A minibinder for an Actinomycetes universal stress protein

A phenylalanine on a loop was the only aromatic residue in this site on a universal stress protein from an Actinomycetes bacterium. The site also included a largely nonpolar strand and a leucine-bearing helix. All structures and outcomes here were computed, with each effect judged by comparing predicted interfaces, and nothing was measured.

Target sequence: MNPIMLATDGSPTAEEATKIAIELAAALDAPLLVVSCWEVPHQAVAFGYAPMVPDLDRIGKEEAEEVAERAAERARGAGAAAMALVRRGDPGRELCAIAEERDVRLIVVGSHGWGALRRLAFGSVSTAVLHHARQPVLVVPETTVAAETNGCLREAARSAR

Starting 81-residue binder: QYYYLNQHPSVEILEKLGDILGGNLTVTVFNADGDDEEEMSFEDFIEKMRKKEENGDDDDDDDEGIIYRLKPKDDDDDDDD

Predicted starting complex, target first:
Amino acid sequence: MNPIMLATDGSPTAEEATKIAIELAAALDAPLLVVSCWEVPHQAVAFGYAPMVPDLDRIGKEEAEEVAERAAERARGAGAAAMALVRRGDPGRELCAIAEERDVRLIVVGSHGWGALRRLAFGSVSTAVLHHARQPVLVVPETTVAAETNGCLREAARSAR
Amino acid sequence: QYYYLNQHPSVEILEKLGDILGGNLTVTVFNADGDDEEEMSFEDFIEKMRKKEENGDDDDDDDEGIIYRLKPKDDDDDDDD
């Protein structure tokens, strides 16, 4: 059975995508491949920060491993067969490459990631995957920001009583 | 809030996605230039895709430059906080 792929950067905006990917994998009885990427900023290399590159690379890899394994463990707790995979490099390019390598049947991504501009419909990673992937891509919206603002105001009012 | 697809996945995936998202979805089809909006029910969309799978030859021209937007019908507007 060809896997469902979930791309996640661990951001809160990836939460709905994670939920949908887990539910799909479980319902299809398909493996879930959870992918997180890391990279060393090209500015650090270009500006001669070479002595710091091994540490930045190790830290980035460890963070990506933690992010991917956390989502994979969640999927296993929900009954899906899941594995974590991490890749060094540009996420848009590496996700498409992994999807080809593993013969993925669906790529699931969030609409935005860390620091993405909310006025854009898609972040840089989702845009790249939509344009370059040869497999179907499901983009999952981030859903909670406006409702949380109103909820916080109402909760504060209730607590003041 | 909208979900987007850049290609139709298999009918099996579409059916499970419909179950997960509550079933009452509207599909809008956007061409590459963004002017041609075609709307259909999710059931009609699945049946259209099923016929394409039965023909076995949809070598992707219909999906090139197309975005499918899936709109859940009702549960997104619950604001009771």

In the starting model, binder Tyr4 and Asn6 made backbone hydrogen bonds to target Val139 and Val137, and the binder's first helix lay against the target helix bearing Leu24 and Leu28. The start served as the first working design, and all substitutions were in the binder.

L21Y was predicted to weaken binding. Tyrosine settled against target Ile20, which the leucine had only grazed, but binder Leu17 lost contact with target Leu138. The larger ring may have eased the helix away from the target strand.

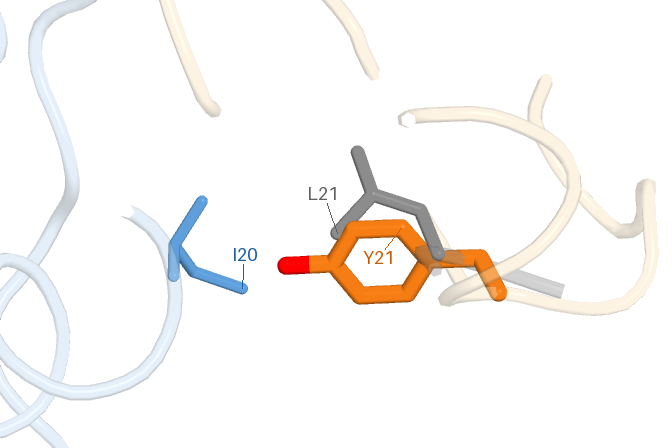
L21Y beside target Ile20, with the old side chain gray, the new one orange and target residues blue. Each close-up shows one of several predicted models, with close polar atoms joined by dashes; the text counts only contacts that most of the models share.

Q1F+L5Y+N6T ranked lower. Phe1 met target Thr143 in place of Pro141, and Tyr5 stayed on target Leu138. Thr6 still touched target Leu130 but lost asparagine's hydrogen bonds to Leu130 and Val137. The pose shifted, and binder Gln7 lost its bond to target Gln135. The missing bonds were a plausible cause, though no substitution was isolated.

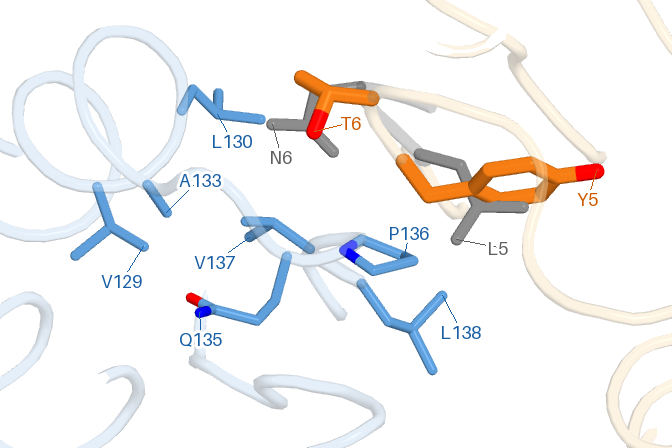
N6T and L5Y near target Leu130, Val137 and Leu138.

With Y3N+I13K+L21M, computed binding fell sharply, and the model could not place the binder reliably. Binder Tyr3 had covered target Val140 and Pro141, while Ile13 had nestled among target Leu28, Arg105 and Leu106. Polar replacements probably suited these largely nonpolar patches poorly, especially a lysine near an arginine.

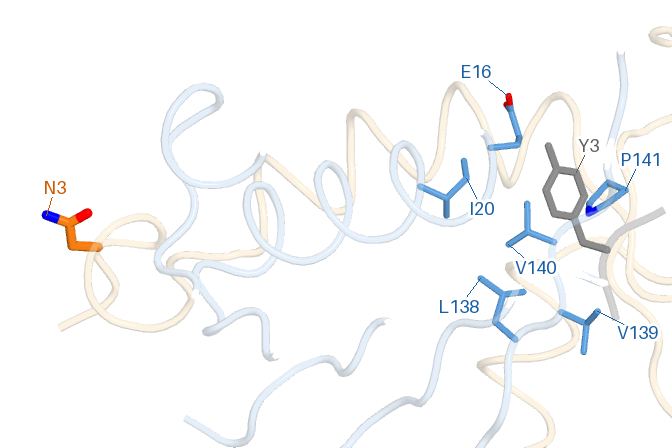
Y3N laid onto the earlier design's pose, near target Leu138, Val140 and Pro141.

Y4F+N6P+Q7A was predicted to bind more weakly. Phe4 kept the contact with target Phe122 and the backbone bond to Val139. Pro6 touched target Pro136 and Val137, but proline has no backbone NH to donate, and the hydrogen bonds at this position vanished. Ala7 lost glutamine's bonds to the backbone of target Arg134 and Gln135, and the pose moved.

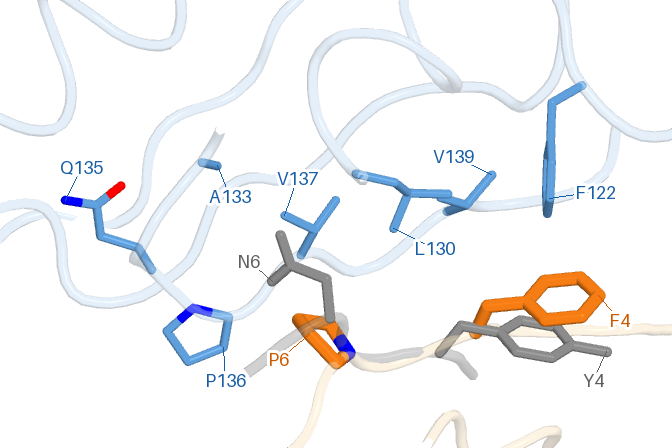
N6P and Y4F near target Phe122, Leu130, Val137 and Val139.

I20V was predicted to be harmless, though no gain, and was not kept. Valine retained isoleucine's contacts with target Glu23 and Leu24 and also met target Ile20, so a slightly smaller nonpolar group appeared sufficient.

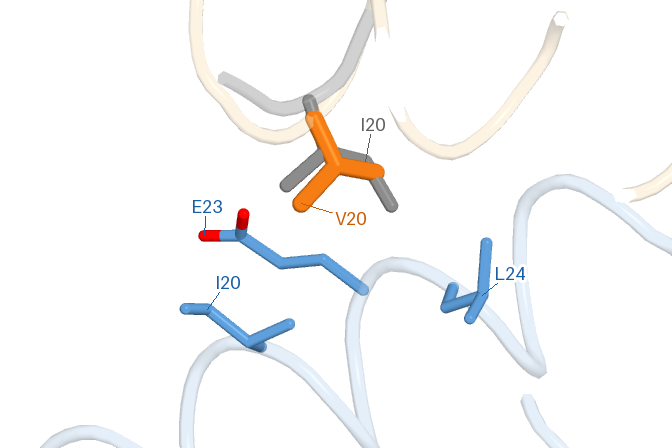
I20V near target Ile20, Glu23 and Leu24, with the old binder laid onto the new pose.

Computed binding went down with L5F+N6R. Phe5 remained against target Leu138. Arg6 kept the backbone pairing with target Val137 and bonded to the backbone of Leu130 and Ala133, but lost asparagine's side-chain contacts with Val137. Binder Gln7 again lost its bond to target Gln135. Asparagine's short amide may fit this spot better, although the ring at position 5 could share the blame.

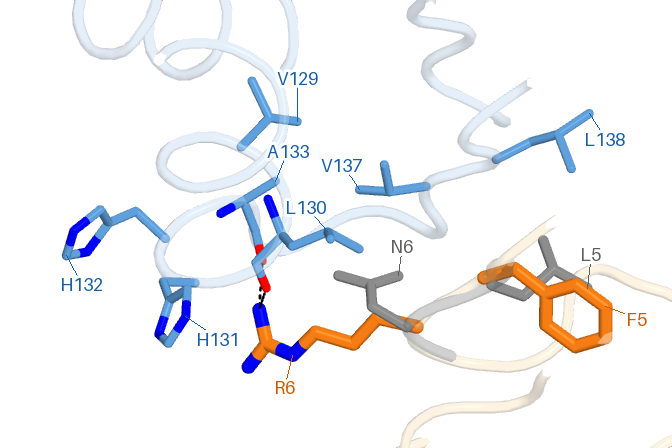
N6R and L5F near target Leu130, Ala133, Val137 and Leu138.

E12Q+I20F ranked about level with the working design and was set aside. Gln12 replaced the salt bridge to target Arg105 with a hydrogen bond and stayed against Leu28. Phe20 traded target Leu24 for target Ile20 while keeping Glu23. Both positions seemed tolerant, unless opposing effects cancelled.

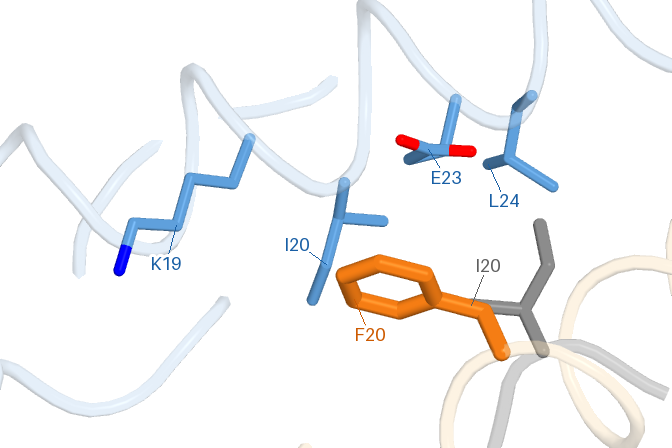
I20F near target Ile20, Glu23 and Leu24.

K16R+L17N was predicted to be very harmful, leaving no trustworthy model of the complex. Binder Lys16 had lain across target Ala27 and Leu28, and Leu17 had bridged target Leu24 and Leu138. Since arginine preserves lysine's charge and long stem, a polar amide in that greasy gap was the likelier culprit.

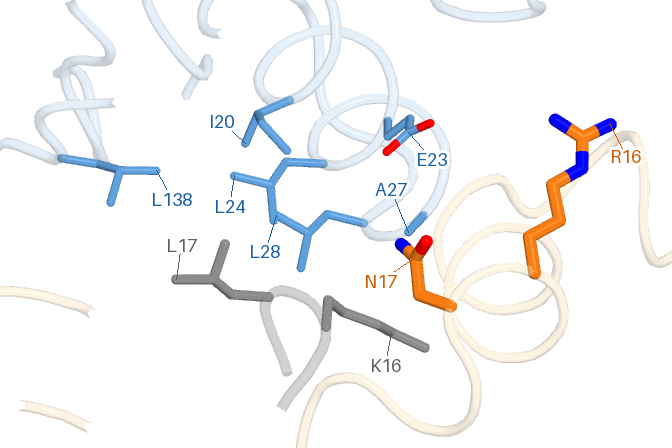
K16R and L17N laid onto the earlier design's pose, near target Leu24, Ala27, Leu28 and Leu138.

Y2R+D60P+I67L was predicted to bind more tightly and became the working design. Arg2, like the tyrosine, only brushed target Val139 and Pro141, and added a faint contact with Glu148. Position 60 made no lasting contact before or after. Leu67, on a binder strand, reached target Phe122, whereas isoleucine had skimmed Leu130. That nonpolar contact may have helped, but it came and went in later models and was never isolated.

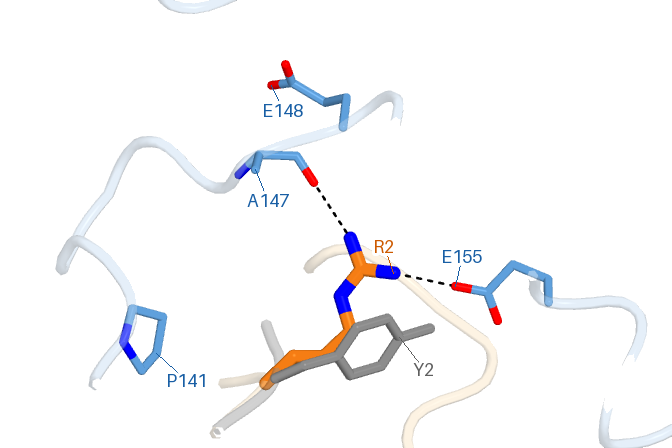
Y2R near target Pro141 and Glu148, with the old binder laid onto the new pose.

D36E ranked higher and was carried forward. The aspartate, in a binder loop, had made glancing contact with target Arg154, and the glutamate held no steady contact at all. The contacts did not explain the gain.

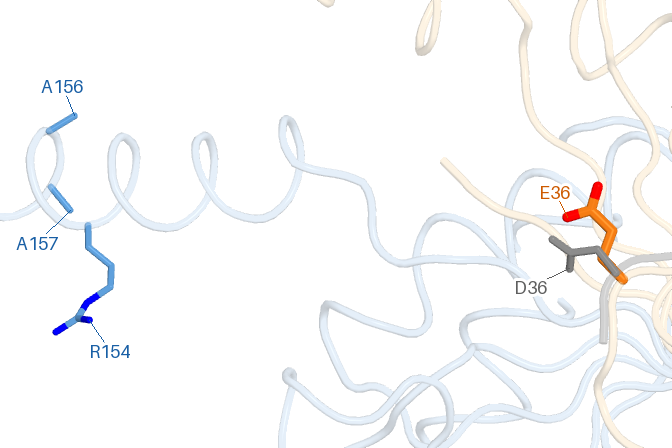
D36E near target Arg154, Ala156 and Ala157.

Q7V+I13W was predicted to weaken binding greatly. Val7 could not replace glutamine's hydrogen bonds to target Arg134 and Gln135 and hardly reached Pro136. Trp13 kept target Leu28 and Leu106 but lost Arg105. Binder Glu12 also lost its salt bridge to Arg105, and Lys16 left target Ala27, suggesting that the bulky ring displaced the helix. Closer contact of binder Leu67 with target Phe122 and Leu130 did not compensate.

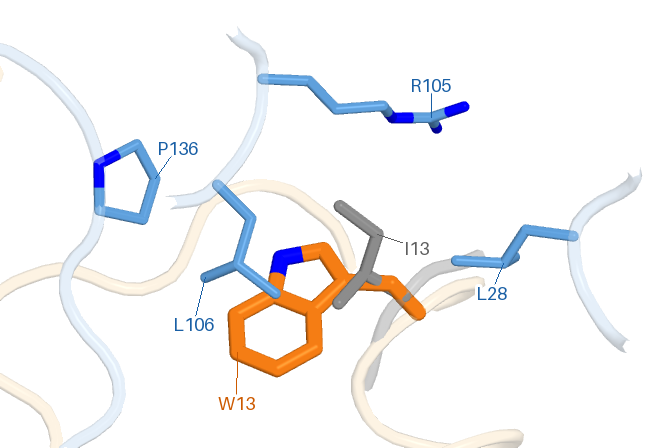
I13W among target Leu28, Arg105 and Leu106.

Y3F+Q7I+L67D ranked far lower. Phe3 kept tyrosine's contacts and added target Leu138, and binder Tyr4 regained a side-chain contact with target Val139. Ile7 rested against target Arg134 and Pro136 without hydrogen bonding, while Asp67 lost leucine's light touch on Phe122 and Leu130. Either the missing bonds or a charge near nonpolar surface could have been responsible.

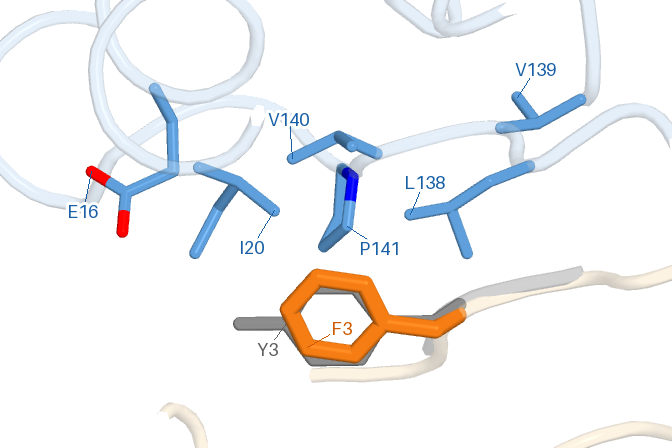
Y3F near target Leu138, Val140 and Pro141.

For Y3M+Y4F+K16M, computed binding went down. Met3 kept target Val140 and gained Ile20 and Leu138, but left Pro141. Phe4 behaved like the tyrosine, and Met16 added target Leu24 to lysine's contacts. Binder Leu67 closed on target Phe122, while Ile13 slipped off target Leu28. The new nonpolar contacts may have been worth less than those lost at Pro141 and Leu28.

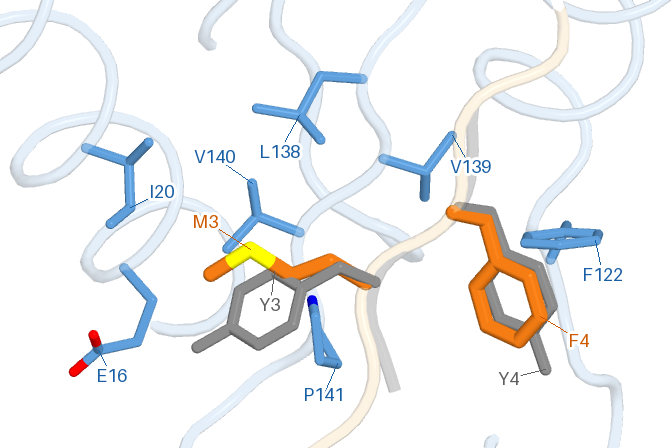
Y3M and Y4F near target Phe122, Leu138, Val140 and Pro141.

Q7R+H8A was predicted to strengthen binding and became the working design. Arg7 bonded to the backbone of target Ala133 and Arg134, where glutamine had bonded to Arg134 and Gln135. It kept Pro136 and also lay along Arg134. Position 8 only skirted target Pro136 with either residue. Arginine's long stem and donor-rich tip probably suited the loop's carbonyls, though removing the histidine may have contributed.

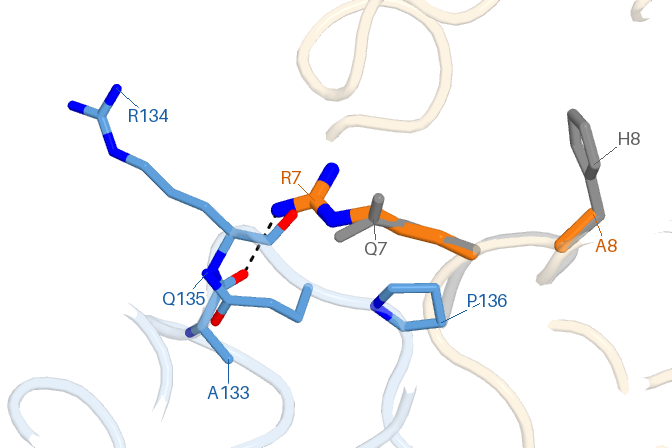
Q7R and H8A beside target Ala133, Arg134, Gln135 and Pro136.

L5M+A8F+K16Q was predicted to be harmful. Met5 touched target Val137 as well as Leu138, Phe8 remained marginal at Pro136, and Gln16 kept lysine's contacts with Ala27 and Leu28. Binder Asn6, however, lost its backbone bond to target Val137, perhaps because the neighbouring methionine nudged the chain out of line.

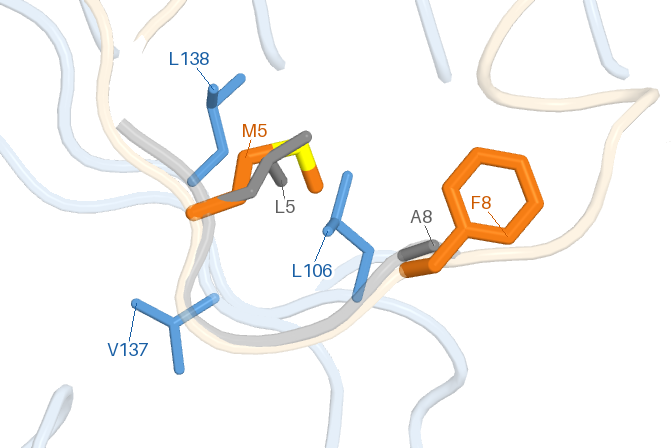
L5M and A8F near target Leu106, Val137 and Leu138.

The best design overall carried Y2R+Q7R+H8A+D36E+D60P+I67L. It was predicted to bind far more tightly than the start, with a confidently modelled interface.

Final sequence: QRYYLNRAPSVEILEKLGDILGGNLTVTVFNADGDEEEEMSFEDFIEKMRKKEENGDDDPDDDEGILYRLKPKDDDDDDDD

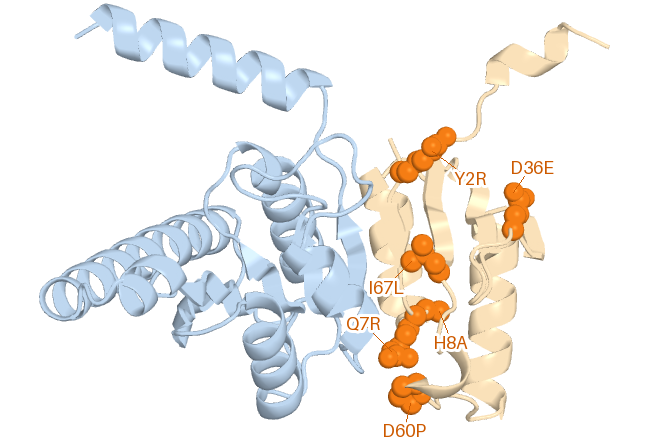
The final complex, with the target pale blue, the binder pale orange and side chains that differ from the start as orange spheres.

The predictions favored a binder that pairs its backbone with target Val139 and Val137 through positions 4 and 6. Along that stretch they favored Tyr3 over target Val140 and Pro141, an aromatic residue at 4 against Phe122, and Leu5 on Leu138. Asn6 and Arg7 then supplied hydrogen bonds to the target backbone at Leu130, Ala133, Arg134 and Val137. On the binder helix, they favored medium-sized aliphatic side chains, with Ile13 against target Leu28 and Leu106 and Leu17 between Leu24 and Leu138. Lys16 lay over target Ala27 and Leu28, a polar residue at 12 met Arg105, and position 20 accepted nonpolar groups of varied size.

The predictions argued against replacing Leu5 or Asn6, and against nonpolar residues at 7, polar ones at 3, 13 or 17, large rings at 13 or 21, and a charge at 67. Apart from tyrosine at 21, these cautions came from combined substitutions, so the blame on any single position remained an inference.